# Mutating a minibinder against a DUF4166 domain-containing protein

The target is a DUF4166 domain-containing protein from Myxococcota.

Target sequence: MPAPHCQLAEGAQARAREQPHRAYYLSCVGRWRCELDMRITDTERLRHSEMPLLDRVALRLVSAWPAWLGRLRLDTSVHFEGPVVVHTTRVRWLGLPMMLSVERIEFDDDGRSFTLEGEQRVAPLWWRARAVVGAGEVDEDTEHARYRLTWLGAPLQQSTIRGADALALHQLGPGFEGTQHLRRLSGDLP

Starting minibinder sequence: SFEEVLEELDEDILVRLIKYMMNGASYEEAKEFLENALKEKGIDVDADELLDYIMKFFPFFVEFQ

Structure prediction before any mutation:
């Protein structure tokens, strides 16, 4: 038998391997921020996507957002409500809310897979929620989550990577790409 | 409907219109741009009403200093 401290380390590793989706999202709990980074990679593919016209136009404007107009700030938060993860994302311009997304993540019994359901709202149509539906899994390394979801009516592939003090999001949609390098916020900010 | 009209307009025209306003174009200048685009496409709608409809979705892009 290994030494007692070796048995404890092995047990902790076994629990992490058995519940990687929980371990991953526990590491993500908190609030995070970056400057929104979104780029158009193929205008024609975006134009022919399922995304509504005005949302496509808004996305193209955001990707060409001039610095003198002010910065678009992306905030995200992760917390648990019982067994469910709540993932909230907000985009603001000069403090004004531009987009809100609230996603609830439910873990499957296999300890790796999850589904998500949620709502997305874009100014000024705050009363009009758009459904967010998706599914994914956490990789065995417990540092990556990969999933697909609907985003403004279009399919989006998203991967998230948890670093020491960072959370990286890579978003791939029809004709556009986002890369968000989030930093953890300490305490409450005004 | 205005949604059908917007689909007939080139997506690029809408992006150009919004950028024009963001760079300081007045309501009347934006209206003139839109009128010319509508004429080129053969679309018979009131440019004032269409512009007002568009501005409902992009207020933060058209309220500039």
């Amino acid at each position: 038998m290994p030494a007692p401290h070796c048995q404890l380390a092995e047990g902790a590793q076994a629990r992490a391997r058995e519940q990687p989706h929980r371990a991953y999202y526990l590491s993500c709990v908190g609030r995070w921020r970056c400057e929104l980074d979104m780029r158009i990679t193929d205008t024609e593919r975006l134009r022919h996507s399922e995304m509504p016209l005005l949302d496509r136009v808004a996305l193209r404007l955001v990707s060409a957002w001039p610095a003198w107009l002010g910065r678009l700030r992306l905030d995200t938060s992760v917390h648990f409500e019982g067994p469910v993860v709540v993932h909230t994302t907000r985009v603001r311009w000069l403090g004004l809310p531009m987009m809100l997304s609230v996603e609830r993540i439910e873990f499957d019994d296999d300890g790796r897979s999850f589904t998500l359901e949620g709502e997305q709202r874009v100014a000024p149509l705050w009363w009009r929620a758009r459904a967010v539906v998706g599914a994914g899994e956490v990789d065995e390394d417990t540092e990556h989550a990969r999933y697909r979801l609907t985003w403004l009516g279009a399919p989006l592939q998203q991967s998230t990577i948890r670093g020491a003090d960072a959370l990286a999001l890579h978003q791939l949609g029809p004709g556009f790409e986002g890369t968000q390098h989030l930093r953890r916020l300490s305490g409450d900010l005004p | 409907s205005f949604e059908e009209v917007l689909e007939e307009l080139d997506e690029d025209i809408l992006v150009r219109l919004i950028k024009y306003m963001m760079n300081g174009a007045s309501y009347e200048e934006a209206k003139e741009f839109l009128e010319n685009a509508l004429k080129e496409k053969g679309i018979d709608v009131d440019a004032d009403e269409l512009l007002d409809y568009i501005m409902k979705f992009f207020p933060f892009f058209v309220e500039f200093q």

Every structure and binding effect described here is computed rather than measured.

## 1. Binder position 57

The first variant puts leucine in place of Phe57, in the binder's fourth helix, where the ring rests against target Leu54 and Leu125. The predicted effect on binding is favorable, and this becomes the baseline.

Leucine keeps the contact with target Leu54 and trades Leu125 for Pro124 and Trp127. Binder Phe58 also reaches Pro124 while leaving target Ala58, and binder Phe60 loses target Trp65. The smaller hydrophobic side chain probably lets this segment settle closer to the target's Pro124 loop.

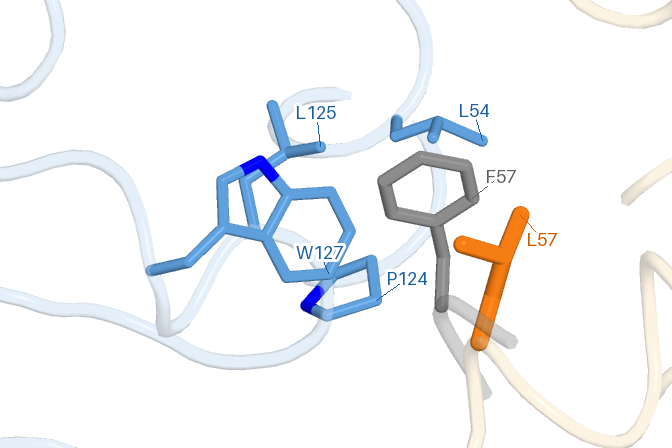
Leucine in place of Phe57, with the old side chain gray, the new one orange, and target Leu54, Pro124, Leu125 and Trp127 blue. The close-ups each come from a single predicted structure, whose polar contacts are dashed; the description keeps to bonds found in a majority of the models.

## 2. Binder positions 12 and 63

Next come tryptophan in place of Asp12, in helix 2, and tyrosine in place of Glu63, in helix 5. The aspartate forms salt bridges with target Arg47 and Arg60, while the glutamate lies against target Trp93. Relative to the baseline, the pair is predicted to strongly disfavor complex formation and is dropped.

The binder has no reliable placement, so there are no new contacts to read. I suspect the loss of the carboxylate between the arginines, though either mutation could be responsible.

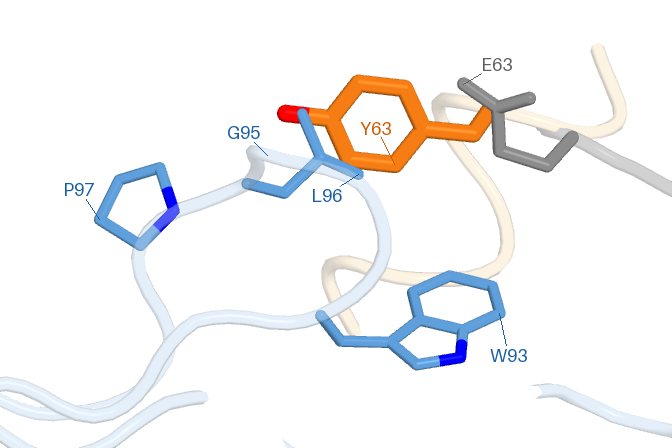
Tyrosine in place of Glu63, superimposed on the baseline pose, near target Trp93, Leu96 and Pro97.

## 3. Binder positions 11 and 57

Here we have glutamine in place of Glu11 and isoleucine in place of Leu57. Glu11, in helix 2, contacts target Arg47 and Leu53 and pairs with Arg56 and Arg60; Leu57 meets target Leu54, Pro124 and Trp127. With both mutations built in, the target is expected to find the binder a far looser partner, so the baseline stands.

Again the pose is uncertain. Neutral glutamine cannot form salt bridges, and β-branched isoleucine may fit the helix less well, but their effects cannot be separated.

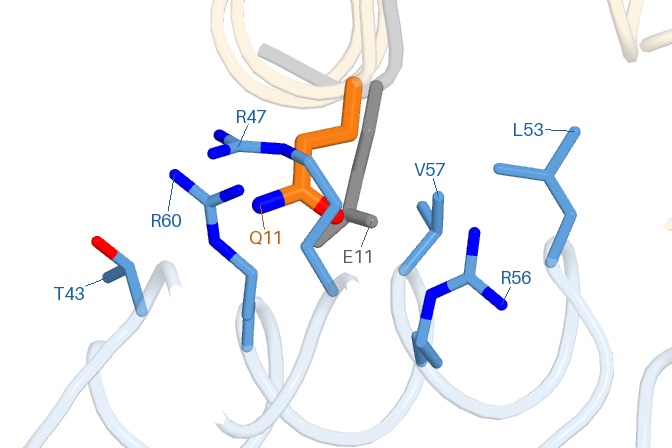
Glutamine in place of Glu11, superimposed on the baseline pose, near target Arg47, Leu53, Arg56 and Arg60.

## 4. Binder positions 57 and 64

This variant has glutamate in place of Leu57 and isoleucine in place of Phe64. The leucine sits against target Leu54, Pro124 and Trp127, and the phenylalanine, in helix 5, against target Leu69 and Trp93. Computed binding is much weakened, and neither mutation is kept.

Glu57 holds only target Leu54, and Ile64 makes no lasting contact. Binder Met22 and Glu63 lose target Pro66 and Trp93, respectively, although binder Phe60 gains target Met98. A plausible cost is stripping water from a carboxylate on a nonpolar patch.

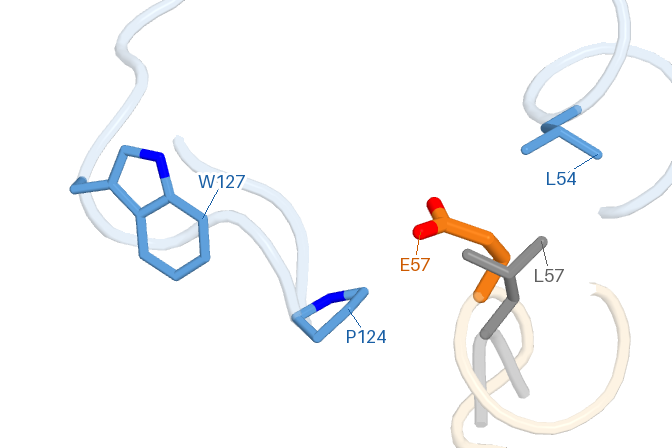
Glutamate in place of Leu57, with target Leu54, Pro124 and Trp127.

## 5. Binder positions 15 and 58

Now alanine stands in place of Val15, and tyrosine in place of Phe58. The valine, in helix 2, touches target Val57 and Arg60; the phenylalanine, in a loop, touches target Leu54, Leu61 and Pro124. The modelled effect on binding is highly unfavorable, and the baseline stays.

No dependable pose emerges. Alanine removes packing surface and tyrosine brings a hydroxyl into greasy surroundings, so either or both could do the damage.

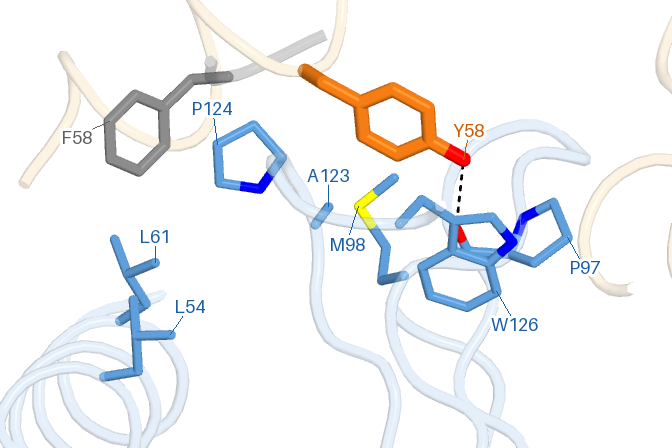
Tyrosine in place of Phe58, with target residues including Leu54, Leu61, Met98 and Pro124.

## 6. Binder positions 19 and 22

Helix 2 takes leucine in place of Lys19 and valine in place of Met22. The lysine grazes target Leu61 and Ala64, and the methionine rests on target Pro66. In the model, the pair seems to leave complex formation unaffected, and it is not carried forward.

Leu19 packs against target Leu61, whereas Val22 only brushes target Trp68 and Leu69. A gain and a loss may cancel, or neither may matter much.

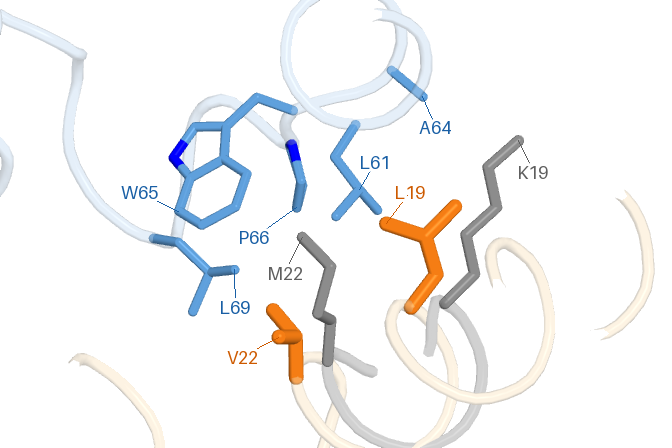
Leucine in place of Lys19 and valine in place of Met22, with target Leu61, Ala64, Trp65, Pro66 and Leu69.

## 7. Binder position 64

Alanine in place of Phe64 removes the ring that lies on target Leu69 and Trp93. The target is predicted to find this an essentially unchanged partner, so phenylalanine stays.

Ala64 has no persistent contact, and binder Glu63 leaves target Trp93, while binder Lys19 settles onto target Leu61. Apparently this ring near the C-terminus contributes little despite touching the target.

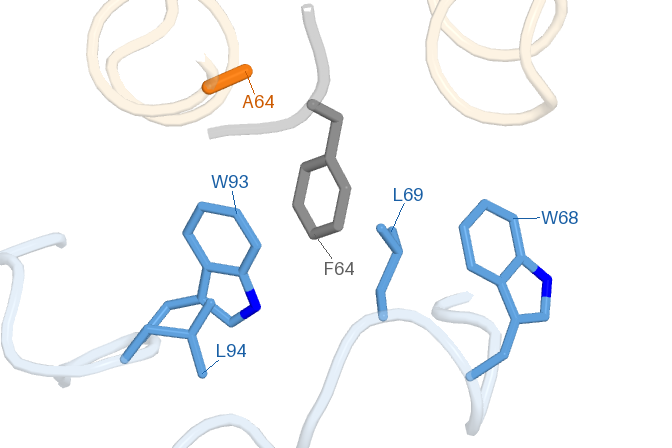
Alanine in place of Phe64, with target Trp68, Leu69, Trp93 and Leu94.

## 8. Binder position 19

The mutation is glutamine in place of Lys19, which only skims target Leu61 and Ala64. Computed binding is improved, and the variant becomes the baseline.

Gln19 packs against target Leu61. Removing a positive charge near the target's arginine-bearing helix may also help. Leucine offered both features in variant 6 without a net gain, so either the accompanying valine masked a benefit or the polar amide suits this position better.

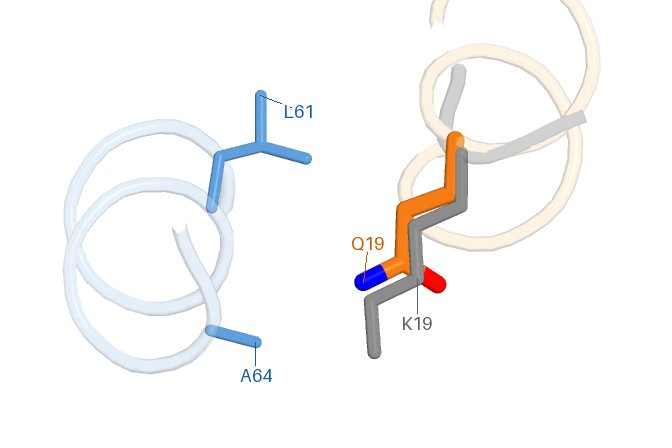
Glutamine in place of Lys19, with target Leu61 and Ala64.

## 9. Binder position 3

In helix 1, methionine goes in place of Glu3, which forms a salt bridge with target Arg128. The predicted effect on binding is negligible, and the glutamate is retained.

Met3 lies against target Leu54 instead. A probably exposed ion pair and a modest hydrophobic contact seem to be worth about the same.

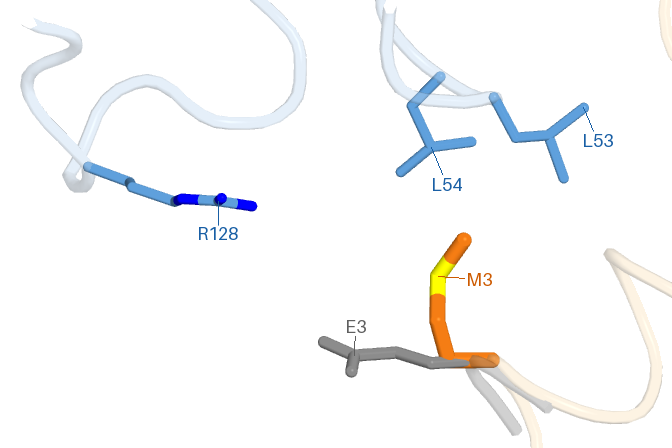
Methionine in place of Glu3, with target Leu53, Leu54 and Arg128.

## 10. Binder position 63

This variant carries alanine in place of Glu63, which now makes only glancing contact with target Trp93 and Leu96. Relative to the baseline, modelled complex formation seems unaffected, and the mutation is set aside.

Alanine's methyl group still reaches target Trp93, suggesting that neither length nor charge is needed here.

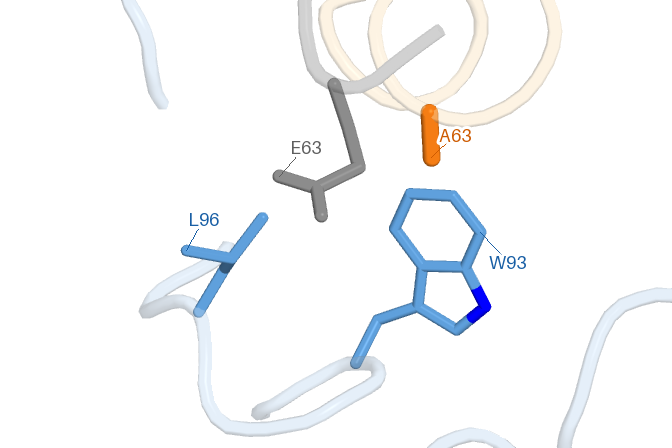
Alanine in place of Glu63, with target Trp93 and Leu96.

## 11. Binder position 14

Valine in place of Leu14 shortens a helix 2 side chain that spans target Leu53 and Val57. The target is expected to hold this binder about as tightly as before, and the baseline remains.

Val14 keeps only target Val57, while binder Phe60 regains target Trp65. The lost contact may be minor, or offset by that adjustment.

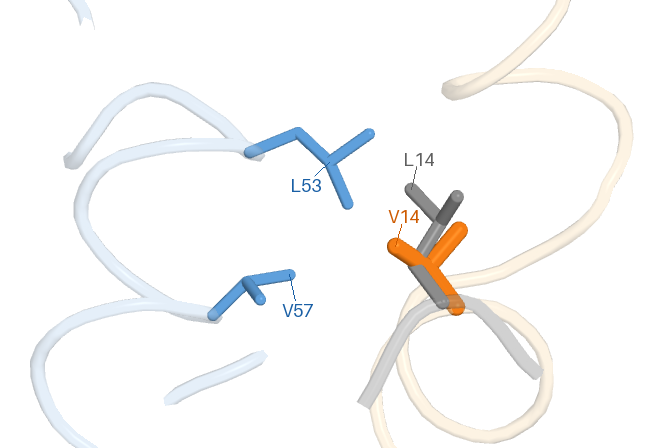
Valine in place of Leu14, with target Leu53 and Val57.

## 12. Binder position 64

Alanine in place of Phe64 comes up again, now alongside binder Gln19, with the old ring still on target Leu69 and Trp93. Computed binding is about level with the baseline, which is kept.

Ala64 just grazes target Trp93, and binder Leu57 loses target Pro124. The ring looks dispensable in both backgrounds.

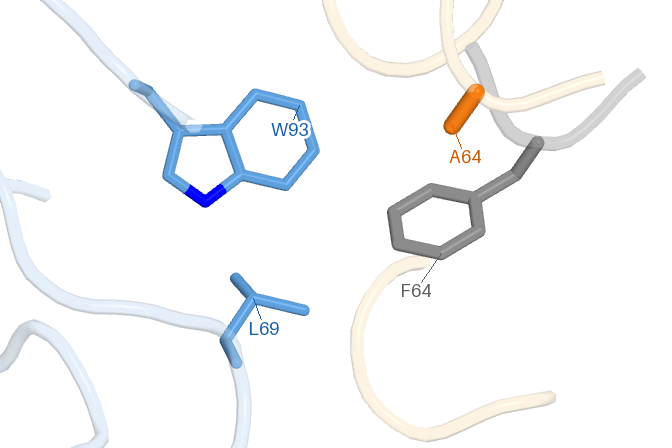
Alanine in place of Phe64, with target Leu69 and Trp93.

## 13. Binder position 12

Here the sole mutation is tyrosine in place of Asp12, the partner of target Arg47 and Arg60. The predicted effect on binding is severely unfavorable, so aspartate stays.

Tyr12 leans on target Arg60, but both salt bridges are gone. Aromatic packing appears to be a poor substitute for charge pairing here, which suggests that tryptophan alone could explain variant 2.

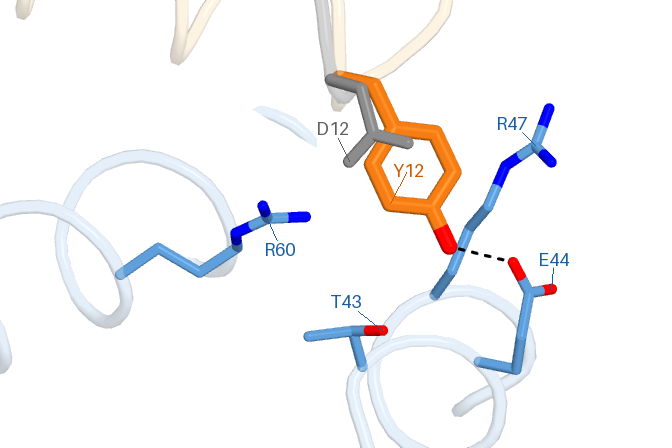
Tyrosine in place of Asp12, with target Thr43, Glu44, Arg47 and Arg60.

## 14. Binder position 64

Valine in place of Phe64 puts a small branched side chain where the ring meets target Leu69 and Trp93. Complex formation seems unaffected in the prediction, and the baseline holds.

Val64 finds no stable contact. Since alanine and valine are both tolerated, binder Glu57 looks the likelier culprit in variant 4.

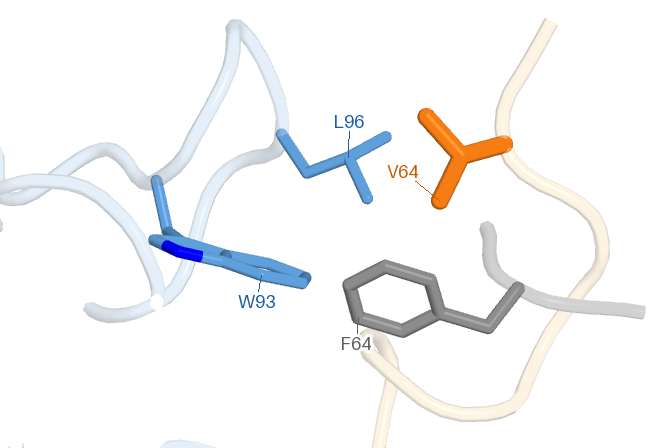
Valine in place of Phe64, with the old binder superimposed on the new pose, near target Trp93 and Leu96.

## 15. Binder positions 10 and 60

This variant has glycine in place of Asp10, a loop residue that brushes target Arg47, and valine in place of Phe60, which rests on target Trp93 from helix 5. With both built in, the target is predicted to find the binder a tighter partner, and both are kept.

Val60 contacts target Leu69 as well as Trp93, and Gly10 lightly touches target Leu53. Binder Glu11 and Leu57 lose target Leu53 and Leu54, respectively. Valine may fit the hydrophobic patch better, or glycine may ease the turn into helix 2; neither can be credited alone.

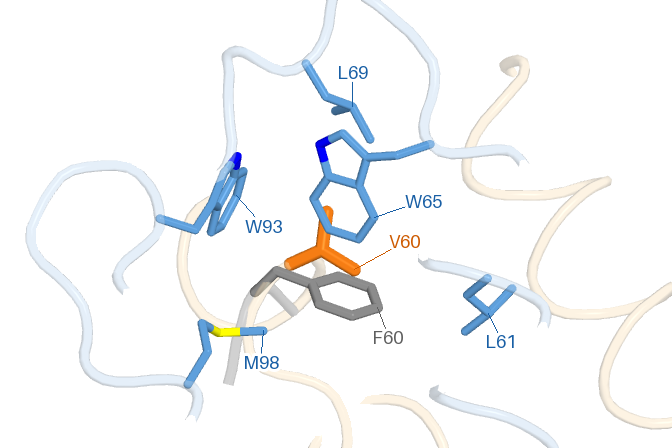
Valine in place of Phe60, with target Leu61, Trp65, Leu69, Trp93 and Met98.

## What the target wants from a binder

Variant 15 is the best design, combining Gly10, Gln19, Leu57 and Val60. It is predicted to bind far better than the starting design, with a confidently modelled interface.

Final sequence: SFEEVLEELGEDILVRLIQYMMNGASYEEAKEFLENALKEKGIDVDADELLDYIMKLFPVFVEFQ

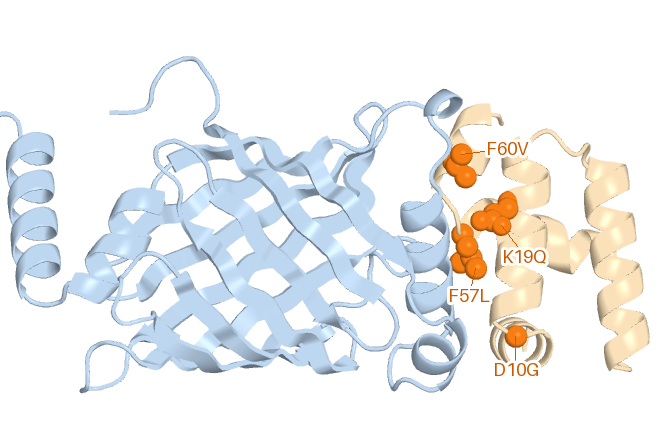
The final complex, with the target pale blue, the binder pale orange and the mutated side chains as orange spheres.

The predictions favor acidic side chains facing the target's arginines: binder Asp12 pairs with Arg47 and Arg60, and binder Glu11 with Arg56 and Arg60. The evidence is strongest for Asp12, which was mutated alone.

Beside these charges, they favor a nonpolar face. Binder Leu14, Val15 and Ile18 cover target Leu53, Val57 and Leu61, and binder Met22 reaches target Trp65, Pro66 and Leu69. Binder Phe58, Pro59 and Val60 extend that face to target Trp93, Met98, Ala123 and Pro124. Leucine at binder position 57 and glutamine at 19 each help, although neither is among the final model's firm contacts, so direct packing may not fully explain them.

Binder positions 3, 63 and 64 tolerate the single mutations tried, and 14 accepts valine. The models argue against an aromatic residue at 12 and, less certainly because the mutations came in pairs, against a charge at 57, neutralizing Glu11, shrinking Val15 or adding a hydroxyl to Phe58.